The target is a glutathione binding-like protein from Acinetobacter baumannii.

Its sequence: LIPKSSSFERYEMMSLLSIISMDIHKNFSAFFYKEKIDSWIEVSKHKLSRSFDFIENKLQSNQYLNGNEISIADFYFFVMLHWCDYFSIDLEKWPKILNLKYNLGKRSSVQEVLKFESSIVL

The site is mostly helical. It combines a greasy patch around I72, F75, Y76, V79 and V113 with polar and charged residues such as H25, R107, E112 and E117.

The binder is a 92-residue helical miniprotein that begins as: MKEDEERERALIEILQILWNKVLAAMISFLDIIKNKKKKKPKDKKDFLKFLKTLIKRLKKMQKKVREDPELSRIARYMLRIARKIRKRLKKA

Predicted complex (target, then binder):
């Protein structure tokens, strides 16, 4: 039997992707800005921390964001967590997120795409 | 002058968002191939929807940056990658 695309699971995935795009990705803008604006950086860190609190709680005992099956949401989230390394944003407060980042980072698919990105100029 | 710089910066930020979504799509597709793991119909459908939305946004961005050769080249490159992934995913 083909699993149904139940509305709850589907909405949750779309909600996760929206959170990553709107609430996490956009709060890195202050870190990319060439002029450091301390108040904007502090607000951005606070908002990132709230989003990470939400995701950490959502993970609970799940292996991945949407349960025990890896999905596109995990890889998009990983790309965001990779930026945390670049900007030296400490993830110690979120051990489940940190564990997810570590496990995703070991995958050859992730390593190869990151190597590809470092070899190109955009 | 100031308004033009802010508009260009906003466009570049949007392109950065779209690039990171393309990277995520590349990782996800390569992971499927490398692990030879059959995706559940729901997971494949969600990935295809992610790609559909990404391609739609890239087409819109390509129009917005039409007069900037460098940004137009970047948008076109991203769109080519996203379309190739979507086409190959449909066959899998």
């Amino acid at each position: 039997l083909i699993p149904k695309s139940s509305s709850f699971e589907r909405y949750e995935m779309m909600s996760l992707l929206s959170i990553i795009s709107m609430d996490i990705h956009k709060n890195f803008s202050a870190f990319f800005y060439k002029e450091k604006i301390d108040s904007w950086i502090e607000v951005s860190k606070h908002k990132l921390s709230r989003s990470f609190d939400f995701i950490e709680n959502k993970l609970q005992s799940n292996q991945y964001l949407n349960g025990n099956e890896i999905s596109i949401a995990d890889f998009y989230f990983f790309v965001m967590l990779h930026w945390c390394d670049y900007f030296s944003i400490d993830l110690e407060k979120w051990p489940k997120i940190l564990n997810l980042k570590y496990n995703l980072g070991k995958r050859s698919s992730v390593q190869e795409v990151l190597k590809f990105e470092s070899s190109i100029v955009l | 002058m100031k308004e033009d710089e802010e508009r260009e910066r906003a466009l570049i930020e949007i392109l950065q968002i779209l690039w990171n979504k393309v990277l995520a799509a590349m990782i996800s597709f390569l992971d499927i191939i490398k692990n030879k793991k059959k995706k559940k119909p729901k997971d494949k459908k969600d990935f295809l929807k992610f790609l559909k939305t990404l391609i739609k946004r890239l087409k819109k961005m390509q129009k917005k940056v039409r007069e900037d050769p460098e940004l137009s080249r970047i948008a076109r490159y991203m769109l080519r990658i996203a379309r190739k992934i979507r086409k190959r995913l449909k066959k899998a």

Each mutant is compared with the template, the best design so far, and mutations always refer to the binder. Every structure and outcome here comes from computer prediction, with nothing measured.

## M26D, L30E and K40L

Binder M26 rests on target V113 and F116, L30 on S109 and E112, and K40 on E69. After M26D, L30E and K40L, is predicted binding up, down or flat?

Far down, and no reliable pose emerges. Acids placed against a greasy surface and beside target E112 are plausible culprits.

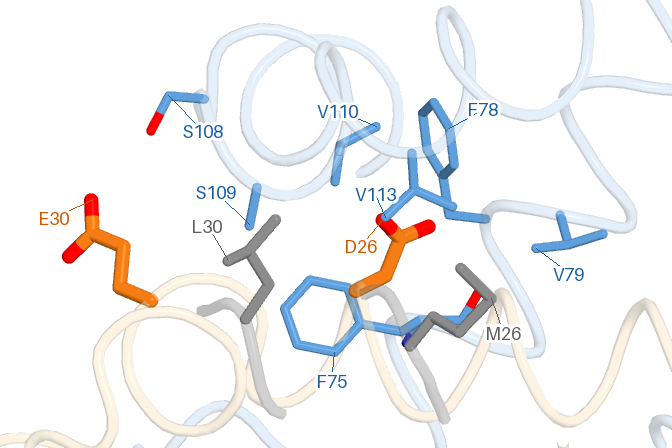
M26D and L30E laid onto the template's pose near target S109 and V113, with old side chains gray, new ones orange and target residues blue. Throughout, dashed lines are the polar contacts of just the one model drawn; the description keeps to bonds found in a majority of the models.

## L23V, M26F and D43N

Binder L23 touches target E117, M26 touches V113 and F116, and D43 sits near the like-charged E69. Would you keep L23V, M26F and D43N?

Drop them; predicted binding suffers. F26 retains the old partners, but V23 shifts to target I120, N43 has no steady contact, and binder W19 loses its hydrogen bond to E117. Reshaping this edge may outweigh any relief from charge repulsion.

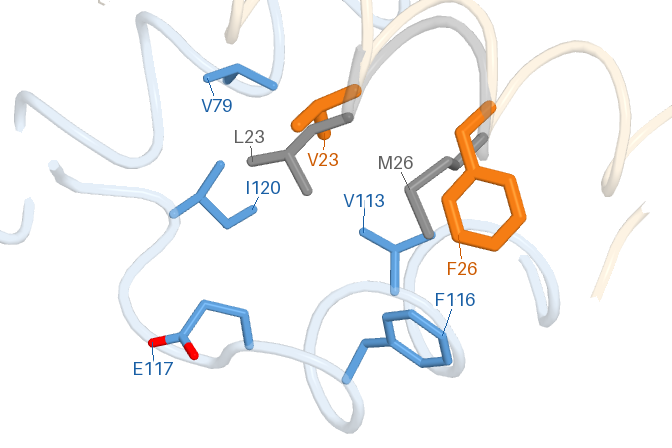
M26F and L23V with target V113, F116, E117 and I120.

## L30K

Binder L30 lies against target S109 and E112. Is L30K tolerated?

No, predicted affinity falls. K30 makes a salt bridge with E112 and touches S109 and V113, yet an exposed charge pair apparently cannot replace leucine's fit.

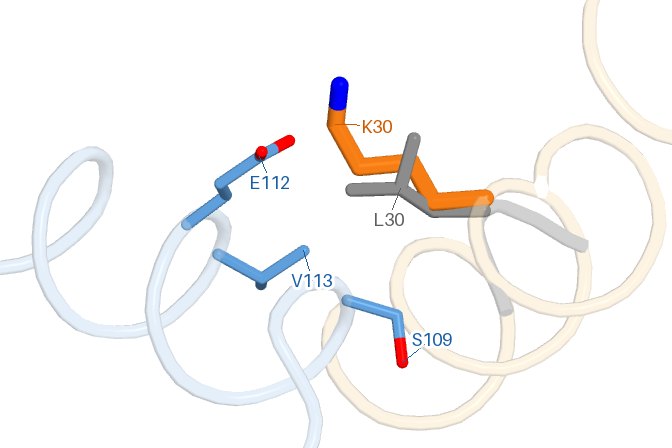
L30K with target S109, E112 and V113.

## L30F, K37M and I74M

Besides L30 on target S109 and E112, binder K37 grazes E69 and I74 grazes L122. Do L30F, K37M and I74M make the binder stick better?

No, modelled binding is much worse. F30 trades E112 for V113, and neither methionine finds a steady partner. The ring may fit poorly, though all three changes could contribute.

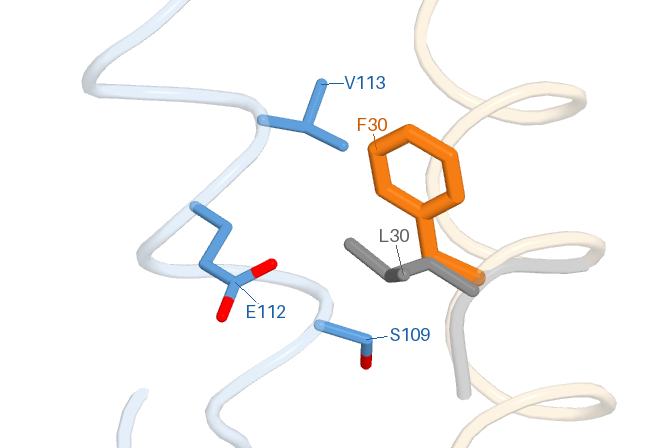
L30F with target S109, E112 and V113.

## L30N, D31T and K42Y

Next to L30, binder D31 touches target F75, hydrogen-bonds to S109 and forms a salt bridge with R107. Binder K42 brushes E9, R10 and N66. Where does binding go with L30N, D31T and K42Y?

Down, in the prediction. N30 hydrogen-bonds to target E112 and the S109 backbone, and Y42 reaches I70, S71 and I72. T31 lacks the R107 salt bridge, however, and the new contacts seem insufficient compensation.

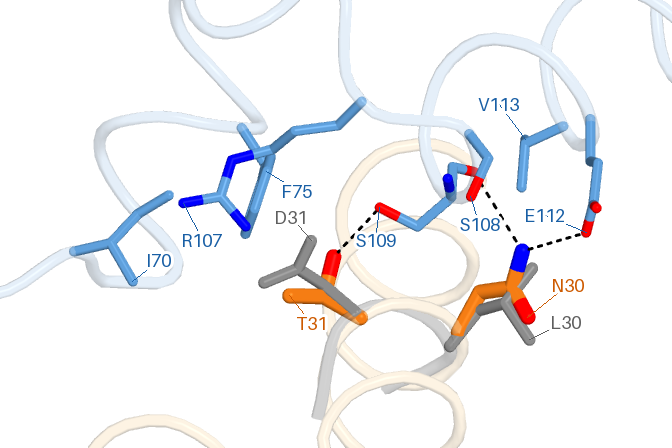
D31T and L30N with target F75, R107, S109 and E112.

## D31M, K39I and K40Y

Binder D31 pairs with target R107 and S109, K39 hydrogen-bonds to the I70 backbone, and K40 touches E69. Are D31M, K39I and K40Y worth keeping?

No, computed binding weakens. M31 lies on target I70 and F75 without aspartate's polar links, while I39 and Y40 make no lasting contact. Losing those polar anchors probably hurts.

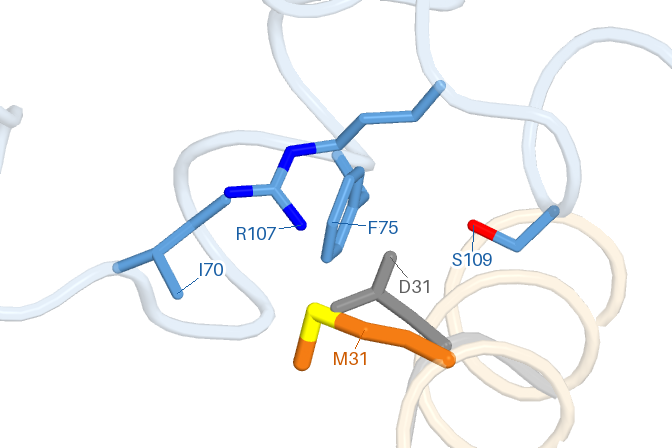
D31M with target I70, F75, R107 and S109.

## E13V, I27M and K49D

Binder E13 just reaches target S29, I27 sits among F75, S109, V110 and V113, and K49 touches M14. Can the design take E13V, I27M and K49D without losing affinity?

Yes, and predicted affinity even improves. V13 settles on target S29 and Y33, M27 extends to F78, V79 and L114, and D49 forms a salt bridge with R10. Flexible methionine seems to fill the pocket more deeply, but the credit is shared. This mutant becomes the template.

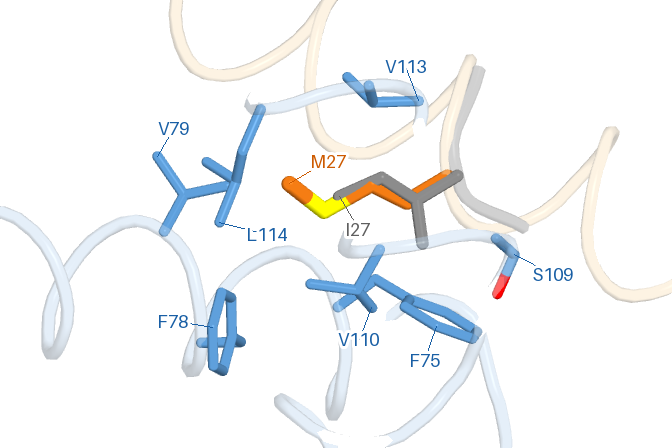
I27M with target F75, F78, V79, V110, V113 and L114.

## A24M, L30S and D31K

Binder A24 nestles against target F75 and Y76, L30 covers S109 and E112, and D31 pairs with R107. Would A24M, L30S and D31K tighten the grip?

No, predicted binding is far worse, with no trustworthy pose. Methionine may crowd the aromatic rings, serine offers less surface, and lysine would face the positive R107.

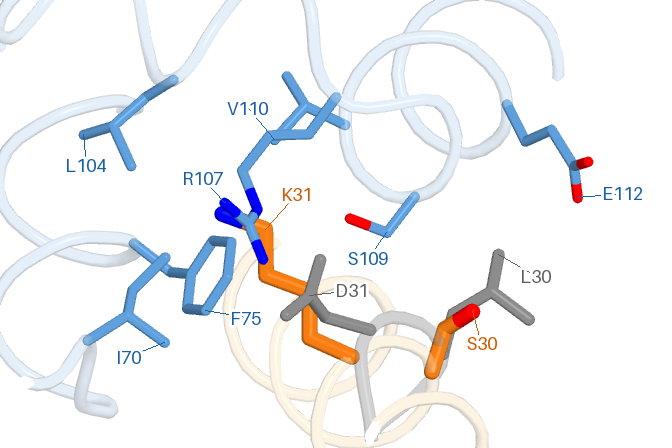
D31K and L30S laid onto the template's pose near target R107, S109 and E112.

## F50L

In the binder's second helix, F50 contacts target L17, I72 and Y76. Does F50L send binding up, down or nowhere?

Sharply down, the model predicts. L50 only skims I72. Leucine is greasy too, but apparently too small to span the patch that the ring covers.

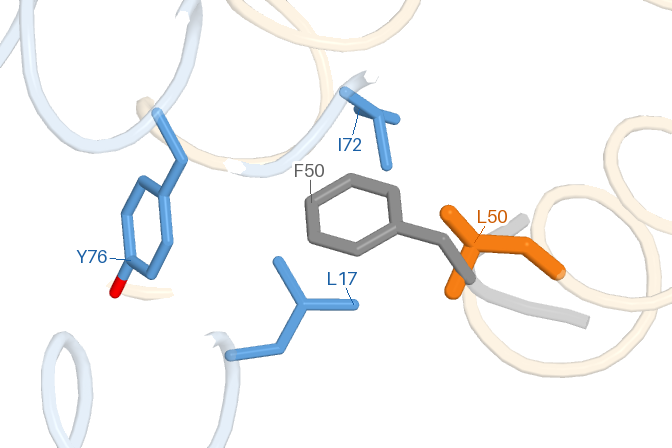
F50L with target L17, I72 and Y76.

## A24Y, S28W and K42H

Binder A24 touches target F75 and Y76, S28 touches I72 and F75, and K42 touches E9. Keep or drop A24Y, S28W and K42H?

Drop them; predicted binding suffers badly. Y24 adds target I72 and W28 adds I70 and S71, while H42 grazes S6 and R10. Binder W19 and K21 lose their links to E117 and Y76, suggesting that the big rings wedge the helix out of place.

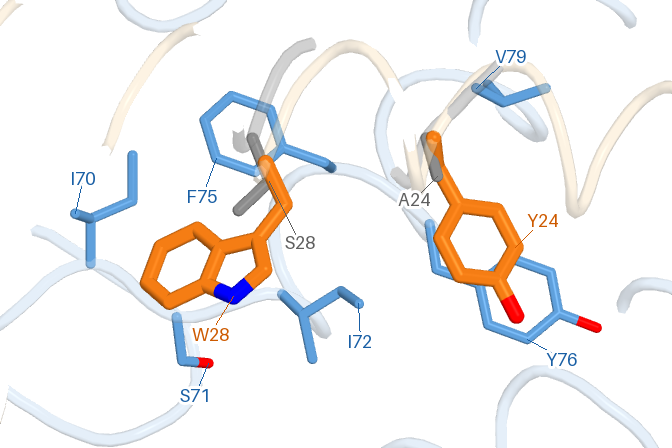
A24Y and S28W with target I70, S71, I72, F75 and Y76.

## N20F

Binder N20 hydrogen-bonds to target H25 and W83 and touches V79 and M80. Does affinity survive N20F?

No, some predicted affinity is lost. F20 keeps those neighbors and adds F32, but cannot make the hydrogen bonds. Binder Q16 also leaves W83, so the ring may be crowding this spot.

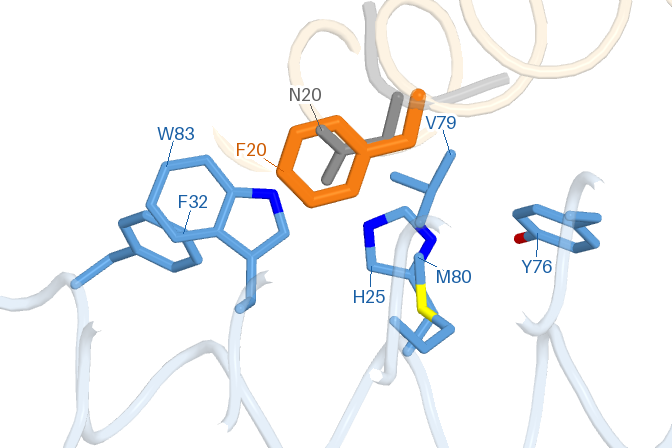
N20F with target H25, F32, V79, M80 and W83.

## M27Q, N35S and F50Q

Binder M27 fills the pocket around target F78 and L114, N35 brushes R107, and F50 spans L17, I72 and Y76. Do M27Q, N35S and F50Q help it bind?

No, computed binding drops steeply and the pose becomes uncertain. Two greasy anchors turn polar at once, which probably explains it.

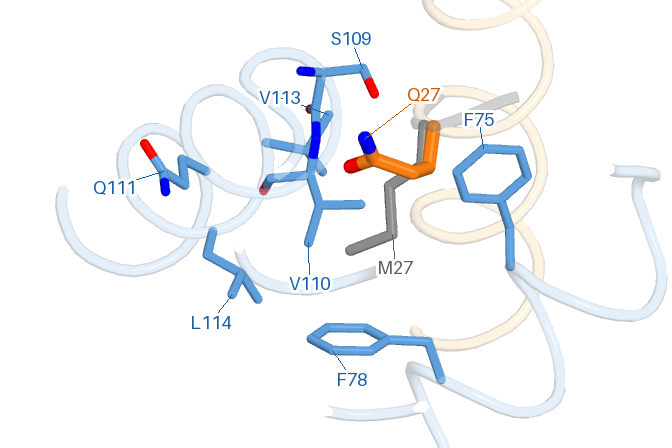
M27Q laid onto the template's pose near target F75, F78, V110, V113 and L114.

## K21V

Binder K21 leans on target Y76. Up, down or flat after K21V?

Predicted binding goes down. V21 still touches Y76, so the local contacts explain little. Valine's weaker taste for helices could play a part.

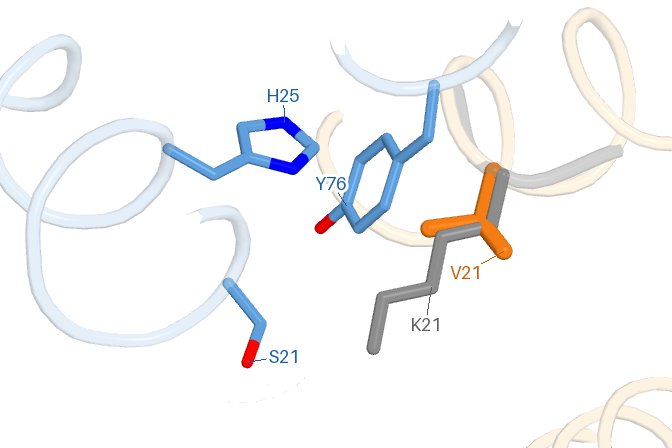
K21V with target S21, H25 and Y76.

## N20G, K42V and F47L

Binder N20 bonds to target H25 and W83, K42 touches E9, and F47 touches I72. Would you hold on to N20G, K42V and F47L?

Either way; predicted binding hardly shifts, and the template stays. G20 gives up the hydrogen bonds, V42 finds target S71, I72 and F75, and L47 keeps I72. New packing may offset the loss, or those bonds may matter little.

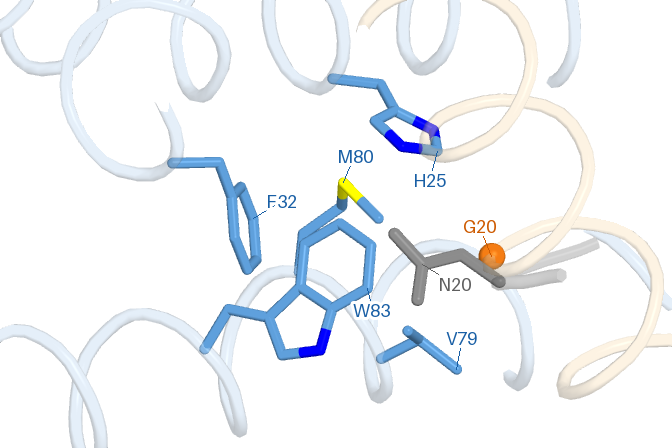
N20G with target H25, V79, M80 and W83.

## M26Y

Binder M26 lies across target V113 and F116. Is M26Y tolerated?

No, modelled affinity falls heavily. Y26 touches the same pair, but binder W19 loses its hydrogen bond to target E117, as in the M26F mutant. A rigid ring here may disturb the neighboring helix turns.

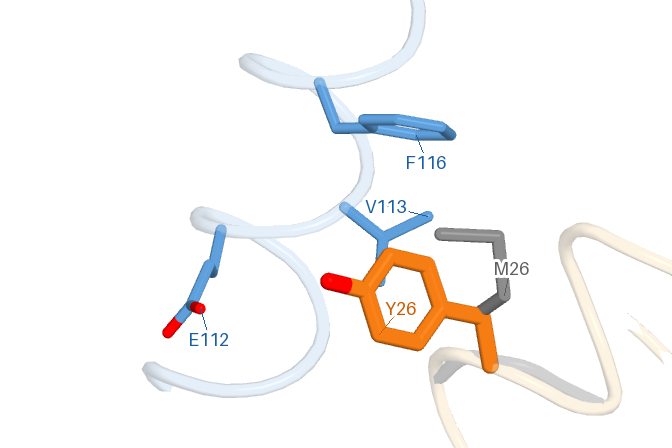
M26Y with target E112, V113 and F116.

## N20Y, M27I and L30Q

Binder N20 bonds to target H25 and W83, M27 reaches F78 and L114, and L30 rests on S109 and E112. Does the binder hold on better with N20Y, M27I and L30Q?

No, it is predicted to bind much worse. Y20 loses H25, and I27 retreats from F78, V79 and L114, although Q30 hydrogen-bonds to E112. Crowding and a less filled pocket probably add up.

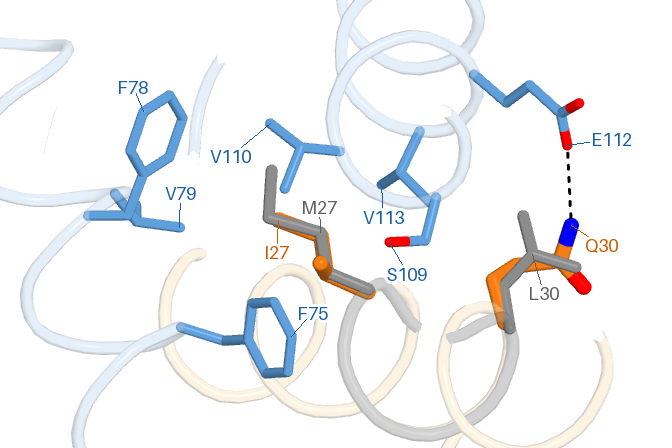
M27I and L30Q with target F75, F78, V79, S109 and E112.

## I12R

Binder I12 has no steady contact with the target. Which way does binding move with I12R?

Up, according to the prediction, and this mutant becomes the template. R12 has no steady contact either, so the contacts don't explain the gain. Arginine may simply suit this helix position better.

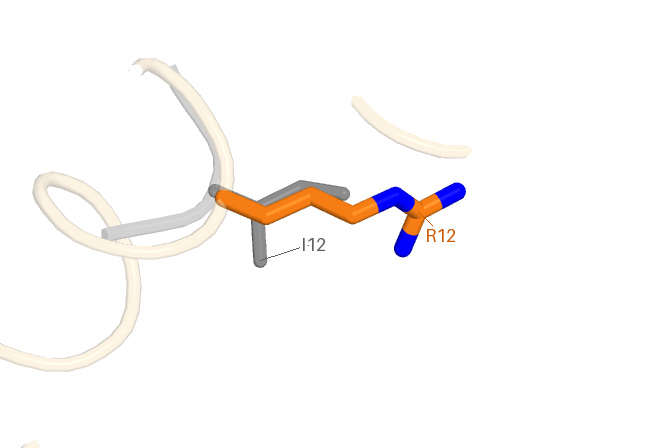
I12R, with no target residue near enough to draw.

## Q16I, W19K and N20G

Binder Q16 touches target F32 and W83, W19 bonds to E117 and covers I120 and L122, and N20 bonds to H25 and W83. Should Q16I, W19K and N20G stay or go?

Either would do; predicted binding is about level, so the template stands. I16 touches target F32 and L122, while K19 keeps I120 and L122 and hydrogen-bonds to the E117 and I120 backbone. G20 makes little contact, but binder I17 gains a backbone hydrogen bond with H25, perhaps compensating.

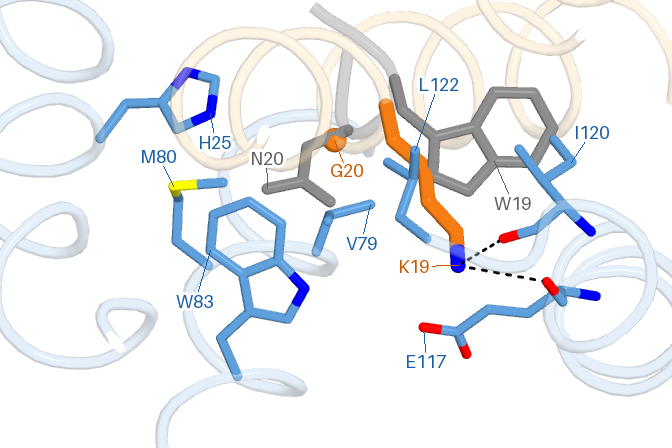
W19K and N20G with target H25, W83, E117, I120 and L122.

## K36I

Binder K36 sits in a loop without a steady target partner. Can it become K36I at no cost?

Yes, predicted affinity is essentially unchanged, and I36 also stays clear of the target. The salt bridge from binder R9 to target E35 disappears, suggesting it is dispensable. The mutation is not carried forward.

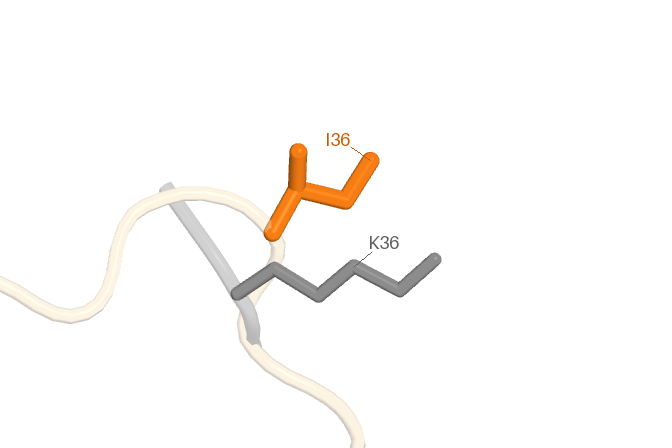
K36I, with no target residue near enough to draw.

## What this target wants

The best design carries I12R, E13V, I27M and K49D, and has a confidently modelled interface and better predicted binding than the start.

Its sequence: MKEDEERERALRVILQILWNKVLAAMMSFLDIIKNKKKKKPKDKKDFLDFLKTLIKRLKKMQKKVREDPELSRIARYMLRIARKIRKRLKKA

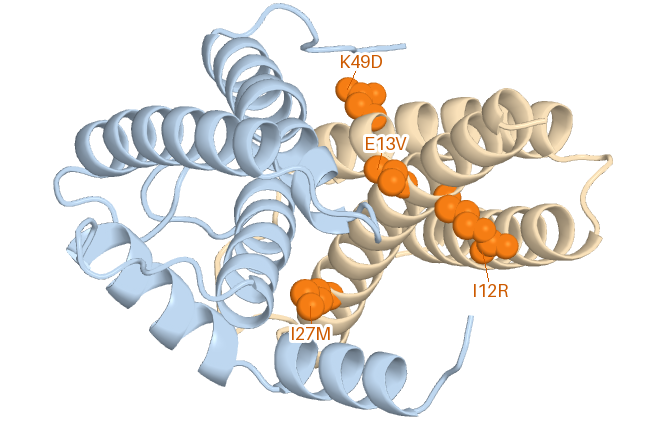
The final complex, with the target pale blue, the binder pale orange and side chains changed from the start as orange spheres.

The predictions favor well-fitted greasy side chains along the binder's first helix: methionine at 27 for the pocket around target F78 and L114, methionine at 26 over V113 and F116, and leucine at 30 against S109 and E112. From the second helix, they favor the full ring of F50 across target L17, I72 and Y76.

Among polar binder residues, they favor D31 facing target R107 and S109, K21 over valine, and R12 over isoleucine. V13 and D49 arrived with M27, so their separate worth is unknown, and the D49 salt bridge does not persist in the final model.

Binder positions 20, 24 and 28 appear to need small side chains, though 24 and 28 were only changed alongside others. The predictions argue against rings at those positions or at 26, polar replacements for the greasy anchors, and giving up leucine at 30 for a salt bridge or hydrogen bond.